# Mutating a nanobody against ribosomal RNA large subunit methyltransferase H

The target is ribosomal RNA large subunit methyltransferase H from an Actinomycetes bacterium.

Target sequence: MRILLVAVGKVRPPYADDVDHYAKHLRPRATVEQVEVKDAAAAIARIPSGATVVQMDPTGVQMDSPTFAKFISDRQMEGKTVCFLIGGPNGIDYPAAQHKISFGVMTLPHQLARVVLLEQLLRAHAILAGEPYHR

Starting nanobody (VHH): QVQLQESGGGLVQPGGSLRLSCAASGSTISGYIVGWYRQAPGKQREPVAISSNEGRTVYAEPVKGRFTISRDNAQNKVYLQMNSLKPEDTAVYYCWLRSLETNRESWGQGTQVTVSS

Computed backbone of the complex, before any changes:
Amino acid sequence: MRILLVAVGKVRPPYADDVDHYAKHLRPRATVEQVEVKDAAAAIARIPSGATVVQMDPTGVQMDSPTFAKFISDRQMEGKTVCFLIGGPNGIDYPAAQHKISFGVMTLPHQLARVVLLEQLLRAHAILAGEPYHR
Amino acid sequence: QVQLQESGGGLVQPGGSLRLSCAASGSTISGYIVGWYRQAPGKQREPVAISSNEGRTVYAEPVKGRFTISRDNAQNKVYLQMNSLKPEDTAVYYCWLRSLETNRESWGQGTQVTVSS
Repeated sequence: MRILLVAVGKVRPPYADDVDHYAKHLRPRATVEQVEVKDAAAAIARIPSGATVVQMDPTGVQMDSPTFAKFISDRQMEGKTVCFLIGGPNGIDYPAAQHKISFGVMTLPHQLARVVLLEQLLRAHAILAGEPYHR
Repeated sequence: QVQLQESGGGLVQPGGSLRLSCAASGSTISGYIVGWYRQAPGKQREPVAISSNEGRTVYAEPVKGRFTISRDNAQNKVYLQMNSLKPEDTAVYYCWLRSLETNRESWGQGTQVTVSS
């Protein structure tokens, strides 16, 4: 499956190291591209035609790791590109997002939210493959 | 299959106003997110204003407070009211639809807006 991650803003150390770590480990398991943009309008411009859009949002549907793995499995069966939108400090609101997902009720800094998404993508692929994931 | 035709572009002085219109045919726009994009010479096409089928709007930062998107589902039209125009608003403006059902995009041919003294 092809995953496009569109993030408003850049990651900086120390978050950049964690982003690189999880992206590296994801490479054998999925095609994941990352695009950094300056604002919400630029993020919307990068969404591919026909892609399923997932907005990362603390008000979205809360998912634990097994539920998120199921969500990824369902998207793999559809055969479409999945585009994740991650807002900057001011958030992002895309009216055509098919899904809004939250990994918890707490608000996370946007750089940490990006790290968490990459980690959960790696964990989801491990769950689907029946592989042990450390912890 | 939706076809889009823009109109209302032209030459205007800084501080002036224009209203762009987009006529849709081949389907009703009620099942679409609608919007306007623009492309200045040598730059990538960028979104300007987007309206959901439920009336939620998103504007690019440079145009907030100056531009207003609206839609008329009964006449199958999308509008962009552009006020307080600046030279940096000079671009080809494109009408854009995105299907809520399929996520596919449809584009108009574009209309030139030139803001010059």

The site comprises a helical patch of the target (A41, A42, I44, A45), the strand residue V53, and loop residues D39, A40, I47 to A51, D93 to A96 and Q98. Numbering runs sequentially along each chain and follows no antibody scheme. Residues belong to the nanobody unless marked as the target's.

All structures here are computer models, and every effect on binding is predicted by scoring them, not measured. Each design is made from, and compared with, the current lead. At first this is the starting nanobody, which the modelling cannot place reliably on the target.

## Design 1: T28I

T28I, in CDR1, is predicted to bind better than the start. The nanobody now settles onto the site, yet I28 makes no lasting contact with the target. Replacing a hydroxyl-bearing side chain with a hydrophobic one may influence the loop, but the contacts do not explain the gain. This design becomes the current lead.

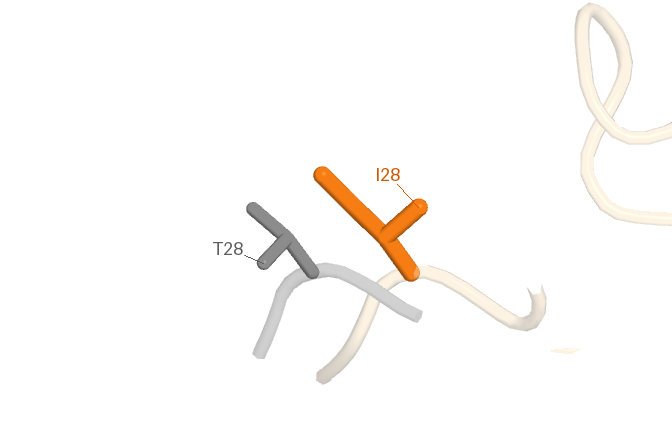
Close-up of T28I, with no target residue near enough to draw; in close-ups the old side chain is gray, the new one orange and target residues blue. Only one of the repeated predictions is pictured each time, with dashes for its possible hydrogen bonds; some don't hold up in repeat predictions, and the text doesn't count them.

## Design 2: I33R, I50L and E105D

With I33R, I50L and E105D, the design is far inferior by the score and has no dependable pose. In the lead, I33 (CDR1) rests against target Y94 and P95, I50 (CDR2) against target I44, and E105 (CDR3) against target S49. A charged arginine seems poorly suited to the first, largely nonpolar patch, but the mutations cannot be judged separately.

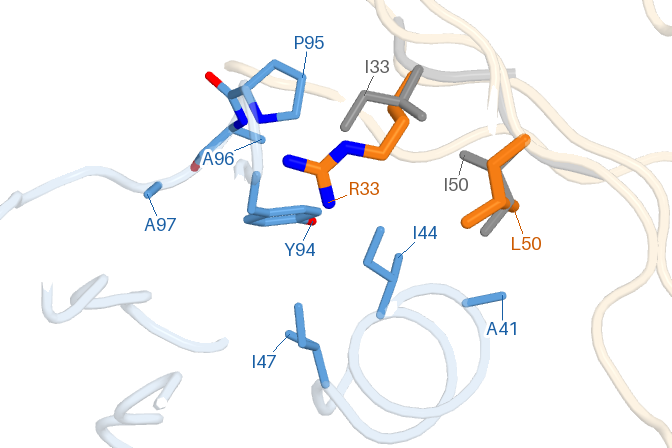
I33R and I50L, overlaid on the earlier pose, with target residues including I44, Y94 and P95.

## Design 3: T57A and E105D

Pairing T57A with E105D gives a design that is predicted to bind better. Position 57, in CDR2, has no persistent target contact before or after. The shorter D105 retains the backbone hydrogen bond and packing with target S49. Elsewhere, R98 gains a hydrogen bond to the backbone of target I44, which may account for the improvement, though neither mutation can be credited alone. Both enter the current lead.

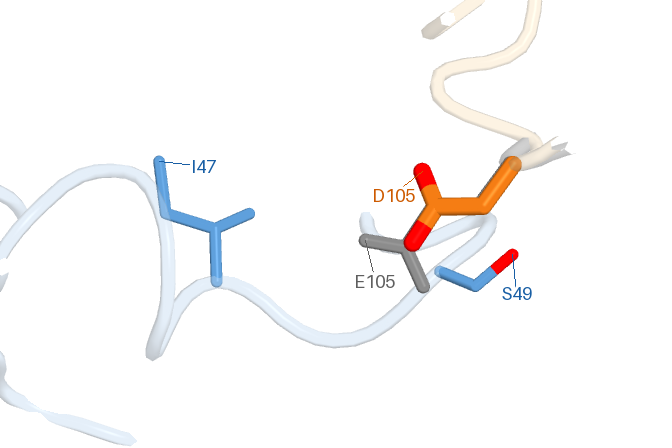
E105D with target I47 and S49.

## Design 4: R98I

R98I, in CDR3, is predicted to bind much worse. R98 lies against target I47 and hydrogen-bonds to target Y94 and the backbone of target I44 and I47, linking separate stretches of the site. Isoleucine has neither arginine's reach nor its hydrogen-bond donors, which probably explains why no reliable pose remains.

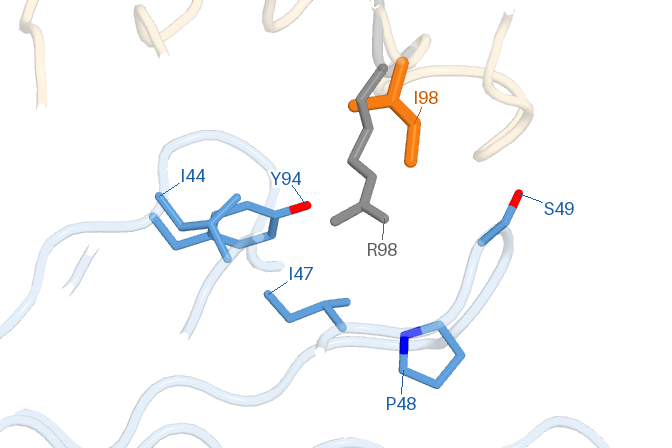
R98I, overlaid on the earlier pose, with target residues including I44, I47 and Y94.

## Design 5: R98A

The mutation R98A leaves the design far inferior by the score. The nanobody adopts a different pose, with A98 touching target V105 and the arginine's contacts gone. Since a small side chain also fares badly, relieving crowding is evidently no substitute for those interactions.

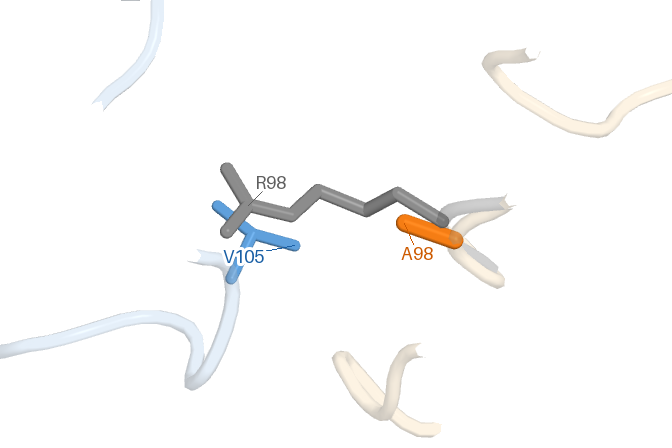
R98A with target V105, the old binder overlaid on the new pose.

## Design 6: Y59F and R98G

Together, Y59F and R98G are predicted to bind far worse, and the placement becomes uncertain. Y59, in CDR2, only grazes target D39 and A41, and phenylalanine removes just its hydroxyl. Glycine removes the whole side chain at 98, the likelier cause given the single mutations there.

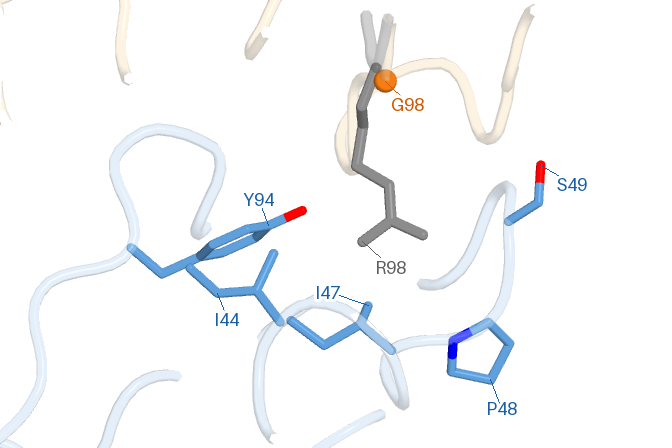
R98G, overlaid on the earlier pose, with target residues including I44, I47 and Y94.

## Design 7: I50R, S52P and R98Y

Combining I50R, S52P and R98Y yields a much inferior score, with no settled pose. I50R puts a charge where isoleucine meets nonpolar target A41 and I44. S52P constrains the CDR2 backbone beside target P95. Tyrosine at 98 can hydrogen-bond, but lacks arginine's flexible, branching set of donors. Any of these could contribute.

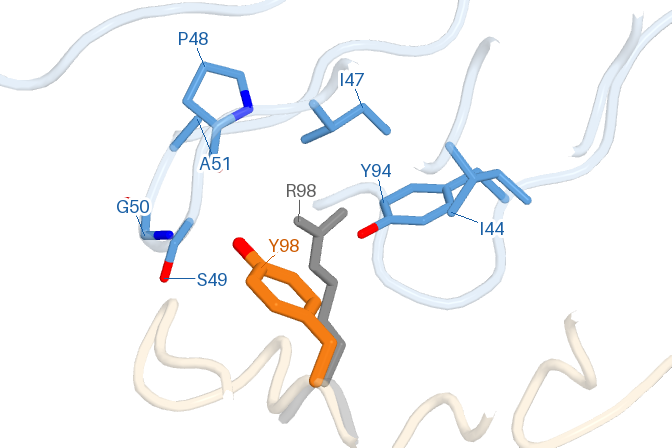
R98Y, overlaid on the earlier pose, with target residues including I44, I47 and Y94.

## Design 8: S52G, Y59K and R98V

The design carrying S52G, Y59K and R98V is predicted to bind much worse and cannot be placed with confidence. Glycine removes the side chain next to target P95, and lysine adds a charge near target D39. Valine, like isoleucine, cannot supply the hydrogen bonds of R98, a loss that could mask any effect of the other mutations.

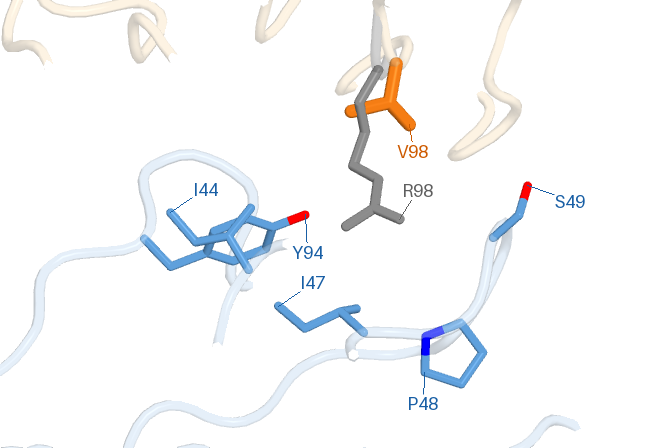
R98V, overlaid on the earlier pose, with target residues including I44, I47 and Y94.

## Design 9: N103V

N103V, in CDR3, is far inferior by the score. N103 nestles against target G50 and Y94 and forms a backbone-to-backbone hydrogen bond with that glycine. It also hydrogen-bonds to target Y94 and the backbone of target A51 and A96. Valine is similar in size but nonpolar and branched near the backbone, so the loss of a reliable pose suggests that the amide matters.

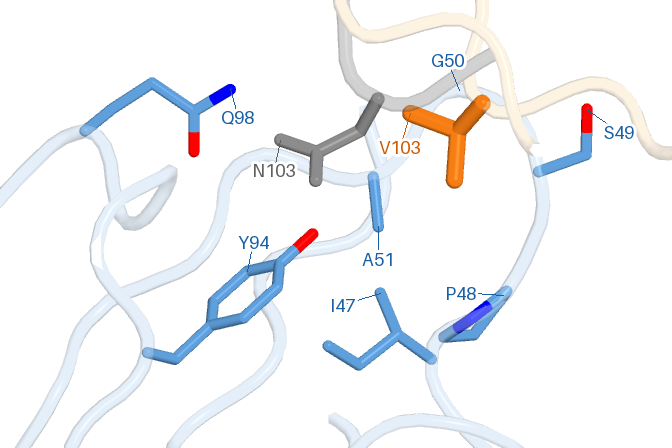
N103V with target residues including G50, A51, Y94 and Q98.

## Design 10: V58N and N103L

With V58N and N103L, the nanobody is predicted to bind far worse, without a convincing pose. V58, in CDR2, covers target A40 and A41, where a polar asparagine seems less suitable. Leucine at 103 resembles asparagine in shape but cannot form side-chain hydrogen bonds. Both mutations plausibly mismatch their surroundings.

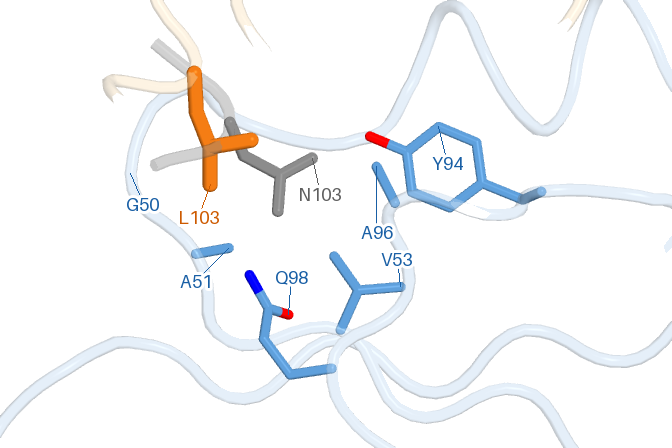
N103L with target residues including G50, A51, Y94 and A96.

## Design 11: I28S, G55V and R56K

The combination of I28S, G55V and R56K is superior by the score. Positions 28 and 55 have no regular target contact before or after. In CDR2, R56 forms a salt bridge with target D93, whereas K56 only brushes it, and N53 gains a hydrogen bond to that aspartate. The salt bridge thus appears dispensable in this combination, as does isoleucine at 28, but no single mutation can take the credit. All three enter the current lead.

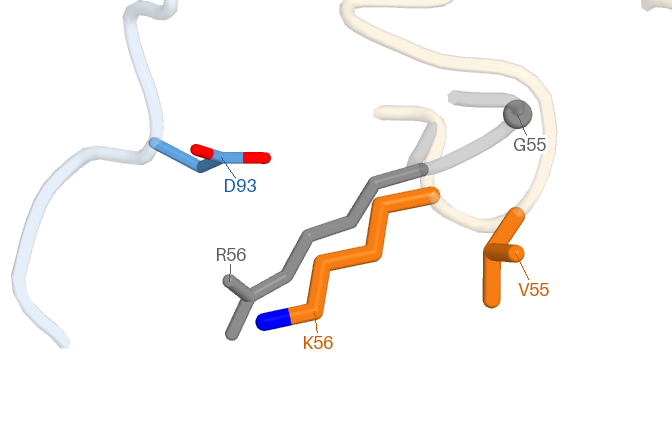
R56K and G55V with target D93.

## Design 12: D105N

D105N is predicted to bind worse. N105 keeps both the backbone hydrogen bond and the packing with target S49, so the contacts do not explain the decline. The mutation preserves size while removing charge, hinting that an acidic group helps here.

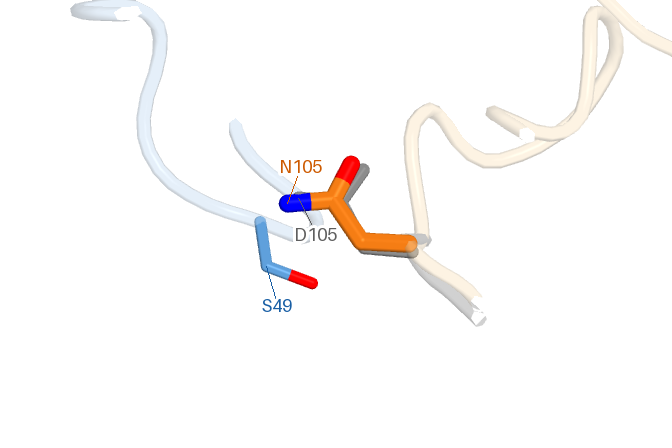
D105N with target S49.

## Design 13: N53H and N103S

N53H with N103S proves far inferior by the score. H53 loses the hydrogen bond to target D93. S103 keeps the contacts with target G50 and a hydrogen bond to target Q98 that the lead also makes, but loses target A51, Y94 and A96. Serine seems too short to replace the amide, although the two mutations' shares are unknown.

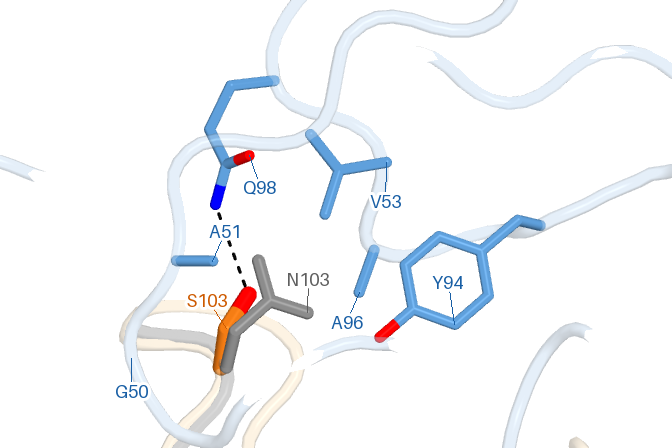
N103S with target residues including G50, A51, Y94, A96 and Q98.

## Design 14: I50S, R98L and D105V

Introducing I50S, R98L and D105V gives a design predicted to bind much worse, with no trustworthy pose. Serine offers less nonpolar surface to target I44, leucine cannot reproduce the hydrogen bonds of R98, and valine removes the acid beside target S49. Earlier results suggest the change at 98 could suffice.

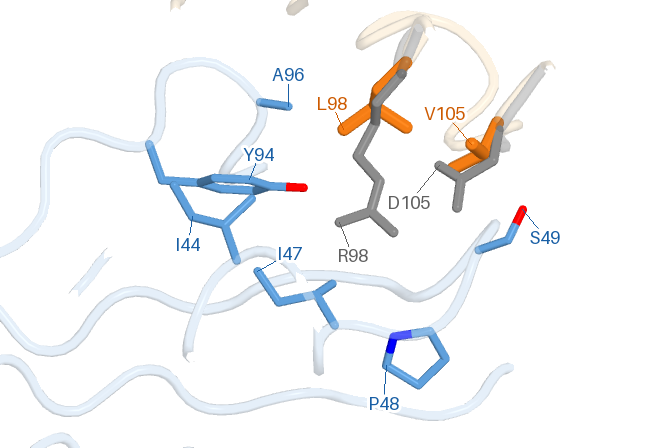
R98L and D105V, overlaid on the earlier pose, with target residues including I44, I47, S49 and Y94.

## Design 15: D105M

By the score, D105M is far inferior. Methionine could in principle retain a backbone hydrogen bond to target S49, yet the pose becomes unreliable. Together with the milder decline for asparagine, this suggests that the position prefers a polar side chain, ideally an acidic one.

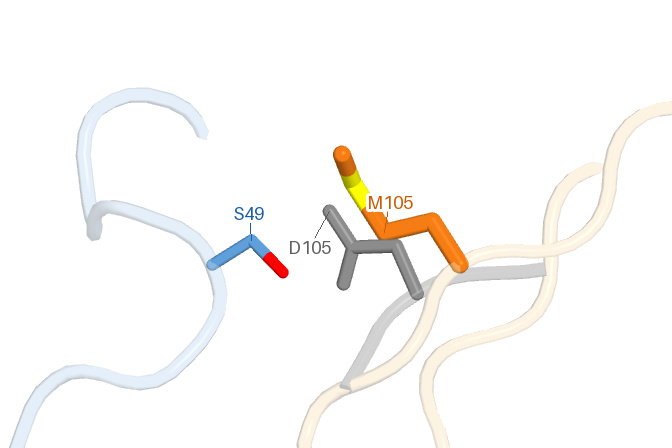
D105M with target S49.

## Design 16: I33L, R98P and N103Y

The mutations I33L, R98P and N103Y are together predicted to bind far worse, and no clear pose emerges. Leucine reshapes the contact with target Y94 and P95, proline removes the donors at 98, and tyrosine puts a bulky ring in place of the amide at 103. With both CDR3 hydrogen-bond networks altered, little can be learned about I33L.

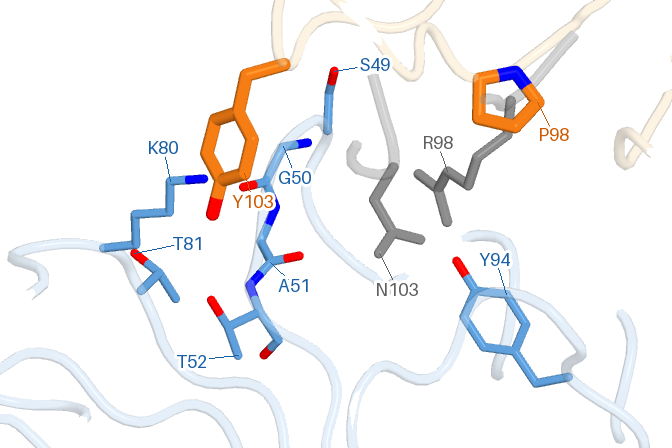
N103Y and R98P, overlaid on the earlier pose, with target residues including S49, G50, A51 and Y94.

## Design 17: V58L, S99A and N103L

A design with V58L, S99A and N103L is much inferior by the score and lacks a dependable placement. Leucine adds bulk against target A40 and A41, while S99, in CDR3, has only a glancing contact with target A96 to lose. The missing amide at 103 is the likeliest cause, in keeping with N103V.

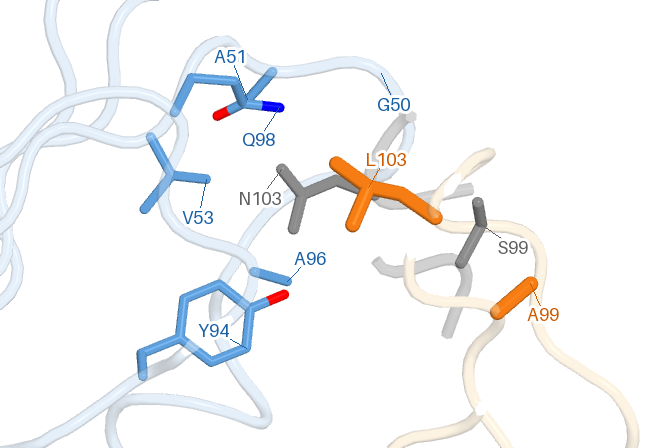
N103L and S99A with target residues including G50, A51, Y94 and A96.

## The resulting nanobody

Design 11 is the best overall, carrying T28S, G55V, R56K, T57A and E105D relative to the start. It is predicted to bind far better than the start, with moderate confidence in its modelled interface.

Final sequence: QVQLQESGGGLVQPGGSLRLSCAASGSSISGYIVGWYRQAPGKQREPVAISSNEVKAVYAEPVKGRFTISRDNAQNKVYLQMNSLKPEDTAVYYCWLRSLETNRDSWGQGTQVTVSS

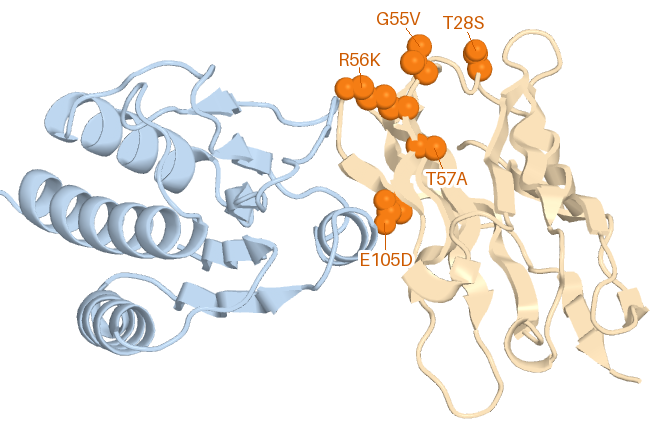
The whole final complex, with the target pale blue, the nanobody pale orange and side chains that differ from the start as orange spheres.

## What this target wants from a binder

The predictions favor polar CDR3 side chains that reach the target's exposed backbone. Arginine at 98 links target I44, I47 and Y94, while asparagine at 103 joins target G50 and A51 to Y94, A96 and Q98. Every design replacing either fares far worse, including single mutations at each. Beside target S49, position 105 favors an acid, with aspartate ahead of asparagine and well ahead of methionine.

Nonpolar contacts surround these residues. I33 and L100 cover target Y94 to A96, while I50, V58 and framework residues Y37 and P47 cover target A40, A41, I44 and A45. S52 and N53 offer hydrogen bonds to target D93. The evidence for these positions is weaker, since they are changed only in combinations or not at all. Framework E61 sits near the like-charged target D39, a possible repulsion that remains untested.

The predictions therefore favor keeping R98, N103 and an acidic 105, avoiding hydrophobic or shortened replacements at 98 and 103, and seeking gains at peripheral positions such as 28 and 55 to 57, where changes accompany the improvements.